# Shaping a minibinder for a staphylococcal AraC effector-binding domain

The target was an AraC effector-binding domain-containing protein from Staphylococcus, and the sequence used here may represent just one domain of it.

Target sequence: MEYEIKHLDTTQVIGILSKYATMQDAQQGLPQAWSNFNASDKPETLKAISNDKLQGFLGIVIPTENGMNYLIAVTSDKKSAAGLYPYTLPEGNYIVADAIGPLPYTLQKTTERLYNPDVLSDLGYQYRNAPGIELYPHGNTDADDYVAQVWVPIEN

The starting design was a minibinder of 91 residues.

Starting sequence: SRVDDNLTGIRFYSDEDDPNIIYALLRDEDGDYYLAVFVNDGSTLYIYLYDLETGELPDVSKSVANFLEFLAFQIFRHNPDIKFVVVNEEE

Backbone model:
Amino acid sequence: MEYEIKHLDTTQVIGILSKYATMQDAQQGLPQAWSNFNASDKPETLKAISNDKLQGFLGIVIPTENGMNYLIAVTSDKKSAAGLYPYTLPEGNYIVADAIGPLPYTLQKTTERLYNPDVLSDLGYQYRNAPGIELYPHGNTDADDYVAQVWVPIEN
Amino acid sequence: SRVDDNLTGIRFYSDEDDPNIIYALLRDEDGDYYLAVFVNDGSTLYIYLYDLETGELPDVSKSVANFLEFLAFQIFRHNPDIKFVVVNEEE
Repeated sequence: MEYEIKHLDTTQVIGILSKYATMQDAQQGLPQAWSNFNASDKPETLKAISNDKLQGFLGIVIPTENGMNYLIAVTSDKKSAAGLYPYTLPEGNYIVADAIGPLPYTLQKTTERLYNPDVLSDLGYQYRNAPGIELYPHGNTDADDYVAQVWVPIEN
Repeated sequence: SRVDDNLTGIRFYSDEDDPNIIYALLRDEDGDYYLAVFVNDGSTLYIYLYDLETGELPDVSKSVANFLEFLAFQIFRHNPDIKFVVVNEEE
């Protein structure tokens, strides 16, 4: 599997927050969160305020003490907006891999492959307990040549 | 016999024979090692956290159980119907 190591400076994002009390709730809720997002005016709202530091929509998987949060966001200079949740992605390193093909299948497979111990352990990287990032460039997500990215947080 | 500390130093390992089994080597804040074992039976993902010094299966706090489930979610998110079960002592 091809991958890159990328460093992300502290990055401001803003978007639609979903809170899940359990991981099972998140597994069942994430498709609905994207469906609701795509059926609303929020994609156009977020595109209008994106600073394109990362180009596309972000799916941000945030560990919490009880469950997890998921944020559908853009990078932005906006610190507040009605109905939107601001969040600061901490500085850190990531293993980044391309997920080539139509969503959601390819992203799920790429995430599973990045957590494969042969990638992390053979390369000497440790998983960092920090938000994970999914990057969805704007475009036709049903296309066979669509490219999303999975960003797995790692220790230096 | 209760694990309540943050777990760090996370290194994943595949089981050589069974693709439904993944391991994670972890450390607590005191530097003690633990082995998390994730066992996917198709409908339930069982999560065990073993103390590597004693070989025992201690109780884990709610926050540690949540963290282990979060790791499992990252690894096994492709099955939206799967249930996560952290196995405690005397299960």

The site on the target included a largely hydrophobic patch formed by Met23, Val61, Pro63 and Met68, a helical stretch running from Tyr105 to Ser121, and a loop from Gln126 to Asn129. The starting binder laid its first helix across this surface and its first strand beside the loop.

All structures and changes in binding described here came from computation, and none was checked by experiment. In each round, a script made substitutions in the parent sequence, meaning the best design up to that point.

## The binder's sheet and the end of its helix

The first round combined F12Y and I21V, and predicted affinity decreased. In the binder's first strand, Phe12 had rested against the target's Pro117, Leu120 and Tyr127. Tyrosine kept only Pro117, and the binder's Leu71 also lost touch with Tyr127. An added hydroxyl may be awkward among these mostly nonpolar neighbors. Position 21 made no lasting target contact with either side chain, though an effect on the binder's fold could not be excluded. The starting design remained the parent.

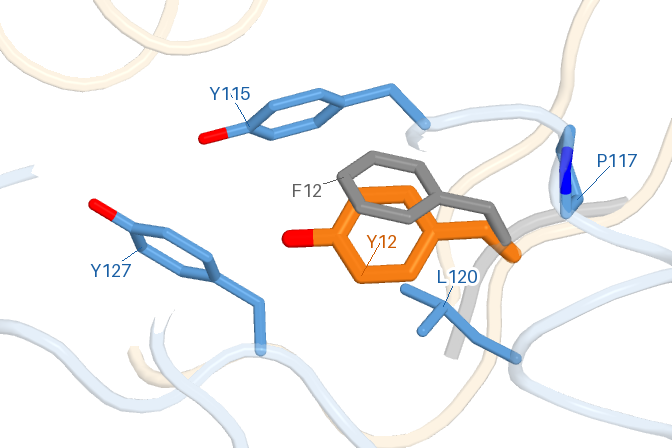
F12Y beside the target's Tyr115, Pro117, Leu120 and Tyr127, with the old side chain in gray, the new one in orange and target residues in blue. The close-ups each come from a single predicted structure, whose polar contacts are dashed; a bond that most other predictions lack is treated as absent in the text.

Round two introduced I22K and I75M, which together were predicted to strengthen binding. Ile22, in the binder's second strand, had touched the target's Pro117, whereas lysine found no steady partner. In the helix, Ile75 had leaned on the target's Tyr115, while methionine only grazed Tyr115 and Glu112. The gains appeared just past the helix, where the binder's Arg77 and His78 formed backbone hydrogen bonds with Glu112. Trading a branched side chain for flexible methionine may have let that loop settle, but neither substitution was tested alone. Both entered the parent sequence.

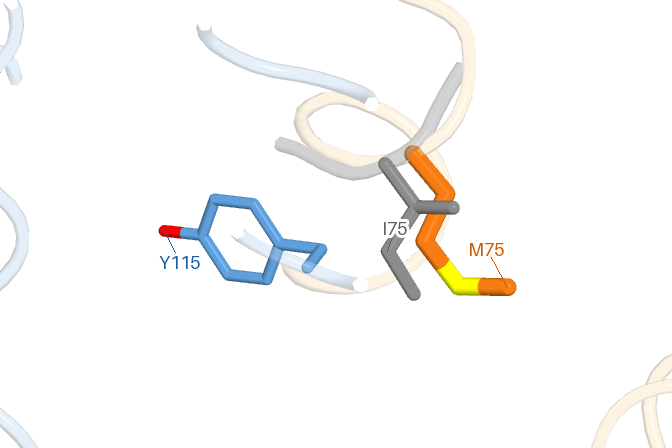
I75M shown with the target's Tyr115.

With I10V and H78T in round three, predicted affinity rose. The binder's His78 had contacted only Glu112. Threonine preserved the hydrogen bonding to that residue and also nestled against the target's Tyr105, Gln108 and Lys109, suggesting that a compact polar side chain fitted this helix better than an imidazole ring. Ile10 had packed against the target's Tyr127 and paired with its backbone, while valine only brushed Gln126 and Tyr127 in this model. Elsewhere, the binder's Phe12 gained a backbone hydrogen bond to Ser121, Lys22 bonded to Asn116, and Met75 settled against Tyr115. The pair was carried forward.

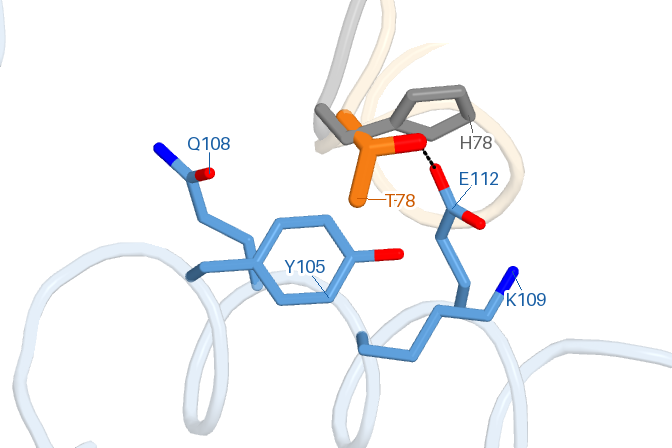
H78T among the target's Tyr105, Gln108, Lys109 and Glu112.

Round four tried G9S and T78P, and the pair was predicted to destabilize the complex severely. Proline at binder position 78 gave up all of threonine's contacts and merely skimmed the target's Gln27. It has neither a hydroxyl nor a backbone NH to donate a hydrogen bond, and it restricts the shape of a loop. The binder's Pro80 moved against Gln24, Gln27 and Gln28, while Phe12 and Lys22 lost their recently gained bonds, consistent with a shifted pose. Ser9 reached the target's Tyr127 more fully than glycine had, but the parent was retained.

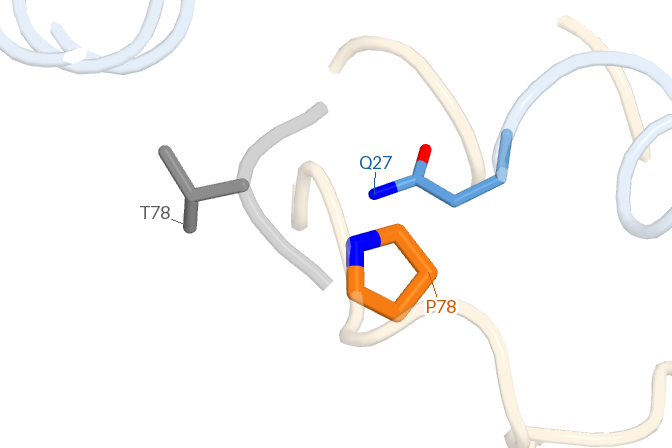
T78P near the target's Gln27, with the old binder superimposed on the new pose.

## The N-terminus and the edge of the first strand

L7I and G9T came in round five, and predicted affinity increased. The binder's Leu7 had hardly reached the target's Asn129, but isoleucine made a backbone hydrogen bond to it. Gly9 had only grazed Gln126 and Tyr127, whereas threonine hydrogen-bonded to Gln126 and lay against Glu155. Between them, the binder's Thr8 began pairing backbone to backbone with Asn129, and farther along Ser14 bonded to the target's Asp118.

Isoleucine and threonine both branch at the beta carbon and favor an extended backbone, so they plausibly helped the strand line up with the target's loop. Both substitutions joined the parent sequence.

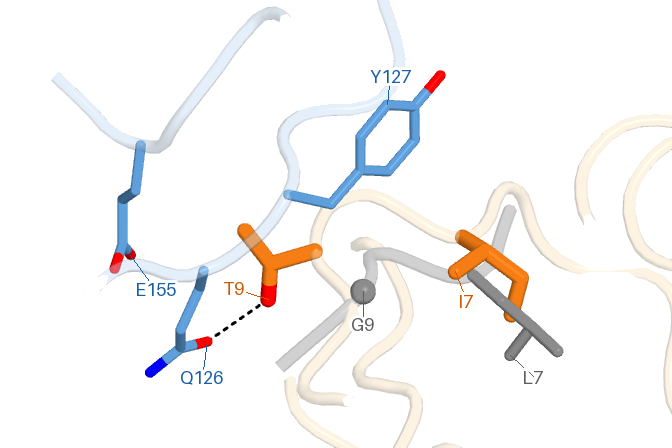
G9T and L7I shown with the target's Gln126, Tyr127 and Glu155.

Round six made S1M and N6K, leaving predicted affinity essentially unchanged. Neither binder position held a steady contact with the target before or after, so the added hydrophobic group and positive charge apparently had nothing to engage. The parent stayed as it was.

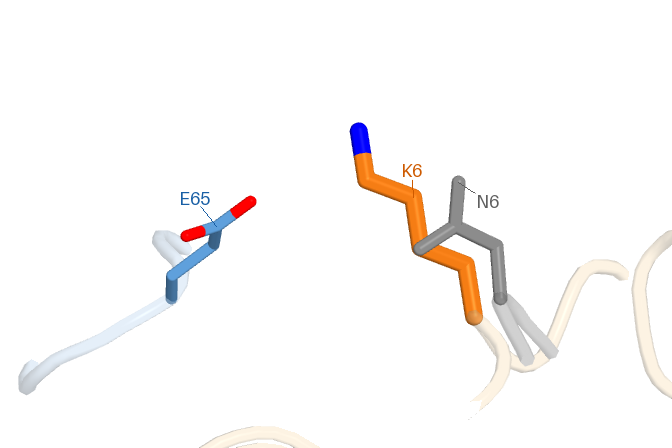
N6K shown with the target's Glu65.

## The helix and its neighbors

In round seven, E69Y and R77Q caused a steep fall in predicted affinity. The binder's Arg77 had formed a salt bridge with the target's Glu134. Glutamine still lay against Gln108 and Thr111 and kept the backbone bond to Glu112, but this shorter, neutral side chain could not supply the charge pair. In the helix, Tyr69 made fuller contact with the target's Met23 than glutamate had. Meanwhile, the binder's Thr8, Thr9 and Val10 lost their hydrogen bonds to the target's loop. The missing salt bridge was a likely contributor, though not an isolated one, and the pair was dropped.

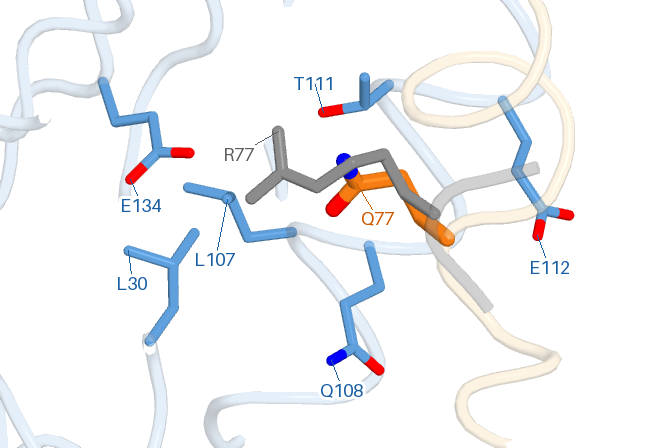
R77Q amid the target's Leu30, Leu107, Gln108, Thr111, Glu112 and Glu134.

Round eight paired L71M with Q74F and was predicted to weaken binding greatly. Leu71 in the binder's helix had rested on the target's Tyr127, a contact methionine did not hold. Gln74 had touched Thr111 and hydrogen-bonded to Tyr115. Phenylalanine touched both and reached Val61, but could not make that bond. The binder's Ile7, Thr8 and Thr9 also lost their bonds to the target's loop. Extra hydrophobic surface did not appear to compensate, and neither substitution was kept.

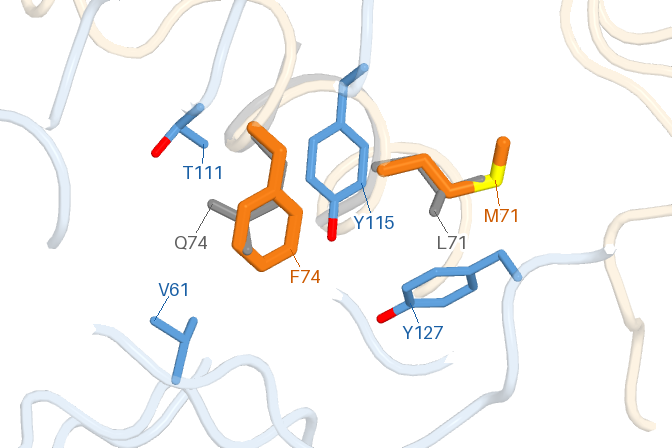
Q74F and L71M with the target's Val61, Thr111, Tyr115 and Tyr127.

Predicted affinity fell sharply with L71D and F76I in round nine. Aspartate at binder position 71 lost leucine's contact with Tyr127, and a short, charged group is a poor substitute for hydrocarbon against an aromatic ring. Phe76, in the following loop, had only brushed the target's Gln27 and Glu112, while isoleucine made a backbone hydrogen bond to Gln27. The binder's Arg77 gained contact with Glu112 and Asp81 bonded to Gln24, but Thr8, Thr9 and Val10 lost their hydrogen bonds. The parent was unchanged.

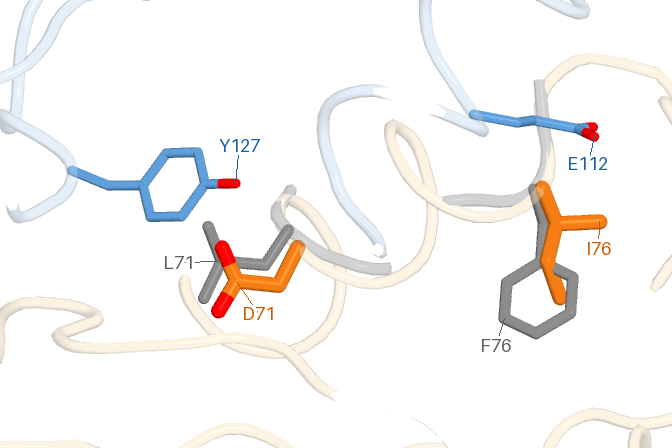
F76I and L71D shown with the target's Glu112 and Tyr127.

Round ten tested S14T and F76R, which were predicted to destabilize the complex substantially. The binder's Ser14 had hydrogen-bonded to the target's Asp118. Threonine, despite keeping a hydroxyl, only skimmed Pro117, perhaps because its methyl group disturbed the geometry. Arg76 remained as peripheral as phenylalanine had been. Thr9 picked up contact with Tyr127, but the bonds from binder residues 7 to 9 disappeared. The local changes did not fully explain so large a decline, and the variant was set aside.

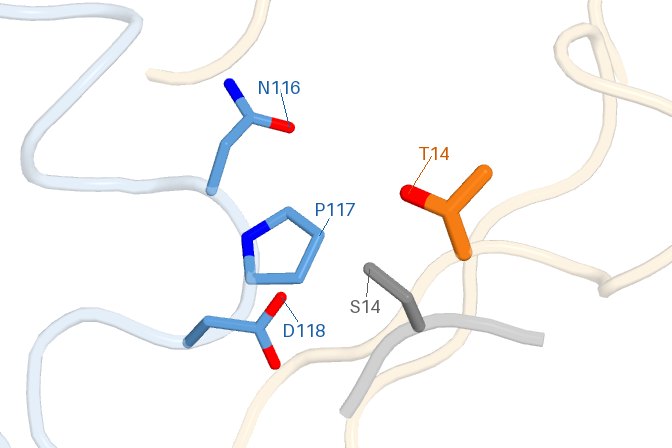
S14T beside the target's Asn116, Pro117 and Asp118.

For E69V and L71N in round eleven, predicted affinity decreased markedly. The binder's Val69 pressed on the target's Met23 where glutamate had scarcely touched it, but Asn71 kept only a glancing contact with Tyr127. Binder residues 7 to 9 again lost their hydrogen bonds, and the parent was kept. Methionine, aspartate and asparagine had now all failed to reproduce leucine's fit. Although each came with another substitution, the pattern suggested that Leu71's shape helped hold Tyr127 where the strand could meet the loop.

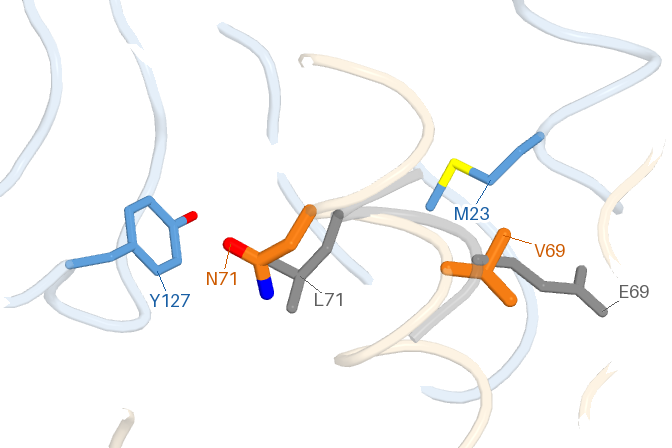
L71N and E69V with the target's Met23 and Tyr127.

Round twelve brought F73Y and M75R, and predicted affinity dropped heavily. The binder's Phe73 had sat among the target's Met23, Ala26, Gln27, Leu30 and Met68, while Met75 lay lightly against Glu112 and Tyr115. The variant could not be placed reliably on the target, so its new contacts were unknown. A hydroxyl in that mostly nonpolar pocket might have been costly, as might the charge at position 75. Neither substitution was adopted.

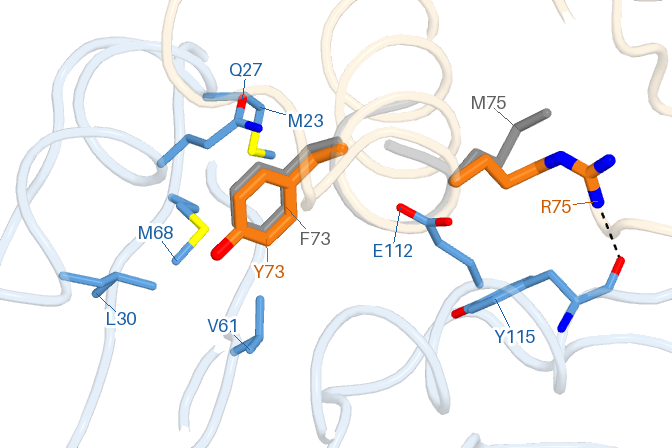
F73Y and M75R shown with the target's Met23, Gln27, Leu30, Val61, Met68, Glu112 and Tyr115.

## The first strand and the loop after the helix

T8Y and T9L, in round thirteen, were predicted to weaken binding. The binder's Thr8 had paired with the backbone of the target's Asn129, but tyrosine made no stable contact. Leu9 leaned on Tyr127 in place of threonine's hydrogen bond to Gln126 and contact with Glu155. The flanking Ile7 and Val10 lost their backbone bonds as well. This stretch seemed to depend more on backbone alignment than on large side chains, and the parent kept both threonines.

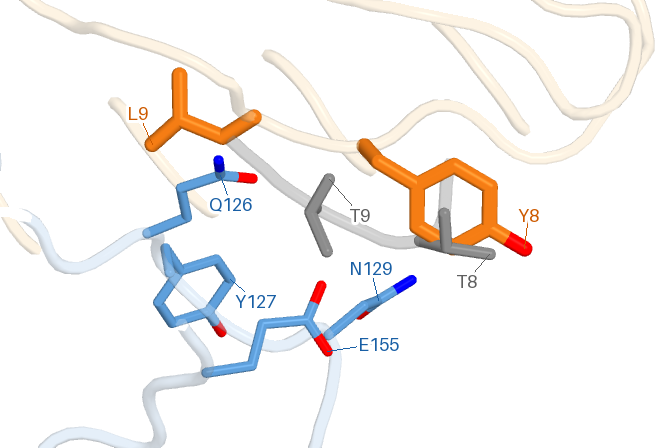
T9L and T8Y along the target's Gln126, Tyr127, Asn129 and Glu155.

Round fourteen combined Y13F with T78G, and the predicted loss of affinity was large. Glycine at binder position 78 retained the backbone bond to the target's Glu112, but lost threonine's side-chain bond and its fit against Tyr105, Gln108, Lys109 and Glu112. It may also have loosened the loop. The binder's Tyr13 had lightly touched Pro117 and Ser121, whereas phenylalanine held neither, and residues 7 to 9 lost their hydrogen bonds. The pair was discarded.

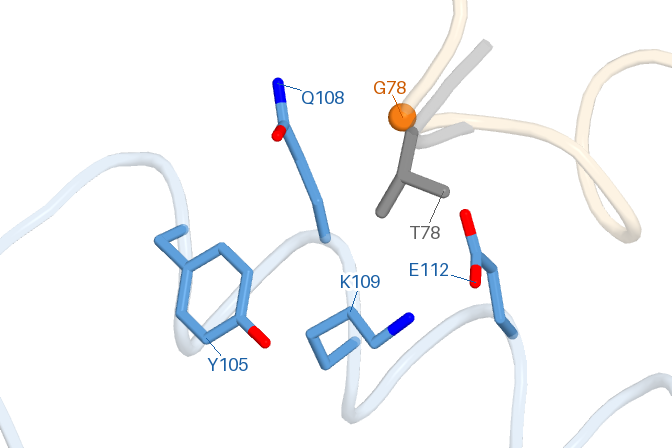
T78G facing the target's Tyr105, Gln108, Lys109 and Glu112.

With S14A and T78H in round fifteen, predicted affinity fell. Alanine lacked the hydroxyl that had linked the binder's Ser14 to Asp118, and only grazed that residue and Pro117. The restored His78 still hydrogen-bonded to the target's Glu112 and touched Gln108, but it missed Tyr105 and Lys109. The binder's Pro80 also lost its backbone bond to Gln28. This agreed with round three in favoring threonine, although Ala14 could have shared the cost. The parent was retained.

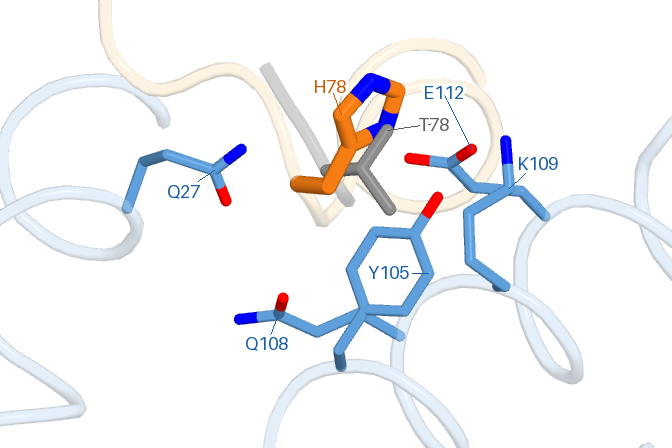
T78H with the target's Gln27, Tyr105, Gln108, Lys109 and Glu112.

## Around the binder's phenylalanines

Round sixteen introduced F73Q and I82G, which were predicted to weaken binding drastically. No trustworthy bound arrangement emerged. Glutamine removed the binder's aromatic ring from the pocket around the target's Met23, Leu30 and Met68, while glycine replaced a loop isoleucine that had only brushed Gln27. As with tyrosine, added polarity at position 73 was a plausible cause, though the loss of Ile82 might have unsettled the binder itself. Neither change was kept.

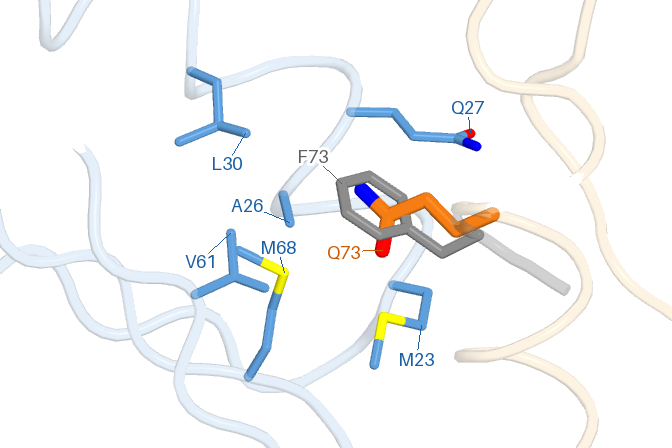
F73Q shown with the target's Met23, Ala26, Gln27, Leu30, Val61 and Met68.

T9D and F67L, in round seventeen, made little difference to predicted affinity. Aspartate at binder position 9 lost threonine's hydrogen bond to the target's Gln126 and only skimmed Gln126, Tyr127 and Glu155. In the helix, Leu67 kept phenylalanine's contact with Asn129 but not with Tyr127. The strand's backbone bonds survived, suggesting that they mattered more than the side-chain bond to Gln126. With no clear gain, the parent stood.

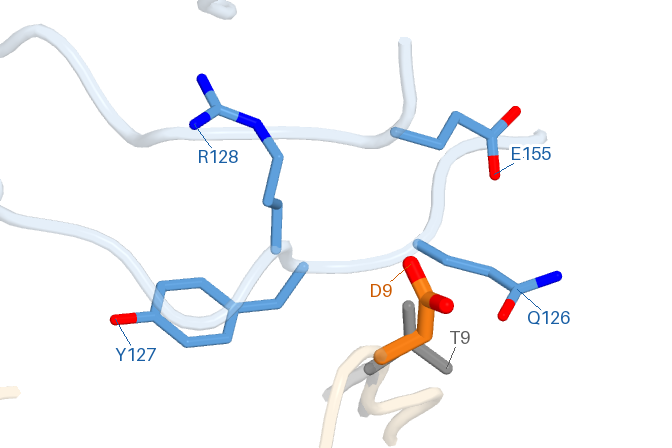
T9D near the target's Gln126, Tyr127, Arg128 and Glu155.

Round eighteen tried F12K and Q74N, and predicted affinity decreased. The binder's Phe12 had covered the target's Tyr115, Pro117 and Leu120 and made a backbone bond to Ser121. Lysine instead lay along Tyr115 and Tyr127, hydrogen-bonding to both and to Asp118. The shorter Asn74 still touched Tyr115 but lost glutamine's bond to it and the contact with Thr111. The binder's Thr9 and Glu69 gained contact with Tyr127 and Met23, respectively, while residues 7 to 9 lost their hydrogen bonds. The new polar contacts apparently did not repay these losses, and the variant was rejected.

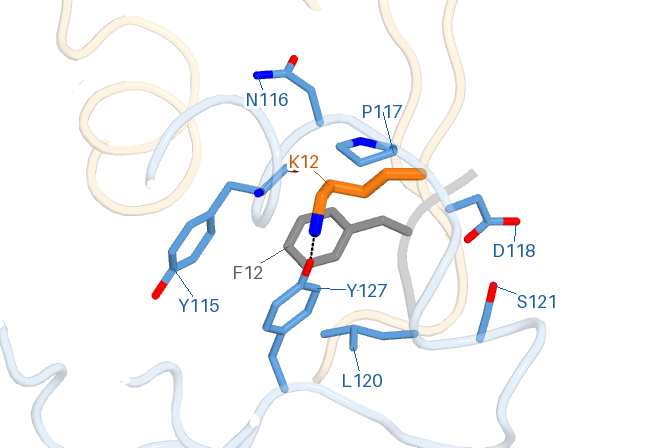
F12K among the target's Tyr115, Asn116, Pro117, Asp118, Leu120, Ser121 and Tyr127.

## The interface as a whole

The best design was the one from round five, carrying L7I, G9T, I10V, I22K, I75M and H78T. Its predicted affinity was far higher than that of the starting design, and its interface was modelled with confidence.

Final sequence: SRVDDNITTVRFYSDEDDPNIKYALLRDEDGDYYLAVFVNDGSTLYIYLYDLETGELPDVSKSVANFLEFLAFQMFRTNPDIKFVVVNEEE

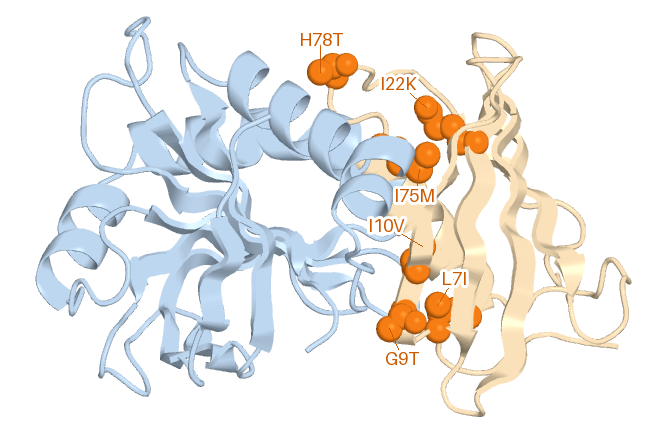
The whole final complex, with the target in pale blue, the binder in pale orange and side chains that differ from the start as orange spheres.

Because substitutions came in pairs, the preferences at individual positions remained inferences. Along the target's Gln126 to Asn129 loop, the predictions favored an extended binder strand with beta-branched residues at positions 7 to 10. In the final model, Ile7 and Thr8 bonded to Asn129, and Val10 paired with the backbone of Tyr127. Loss of bonds along this edge was a recurring feature of variants with lower predicted affinity, even when the substitutions lay elsewhere.

For the target's nonpolar surfaces, the predictions favored phenylalanine at binder position 12 against Pro117 and Leu120, leucine at 71 against Tyr127, and phenylalanine at 73 in the Met23 pocket. The binder's Phe70 and Asn66 also held the region from Val61 to Met68, but were never varied.

The favored polar residues each had a specific target partner: Ser14 with Asp118, Gln74 with Tyr115, Arg77 with Glu134, and compact Thr78 with Glu112. The predictions argued against polar groups at binder positions 12, 71 and 73, against losing the positive charge at 77, against proline or glycine at 78, and against gaining local contacts at the expense of the strand's backbone pairing.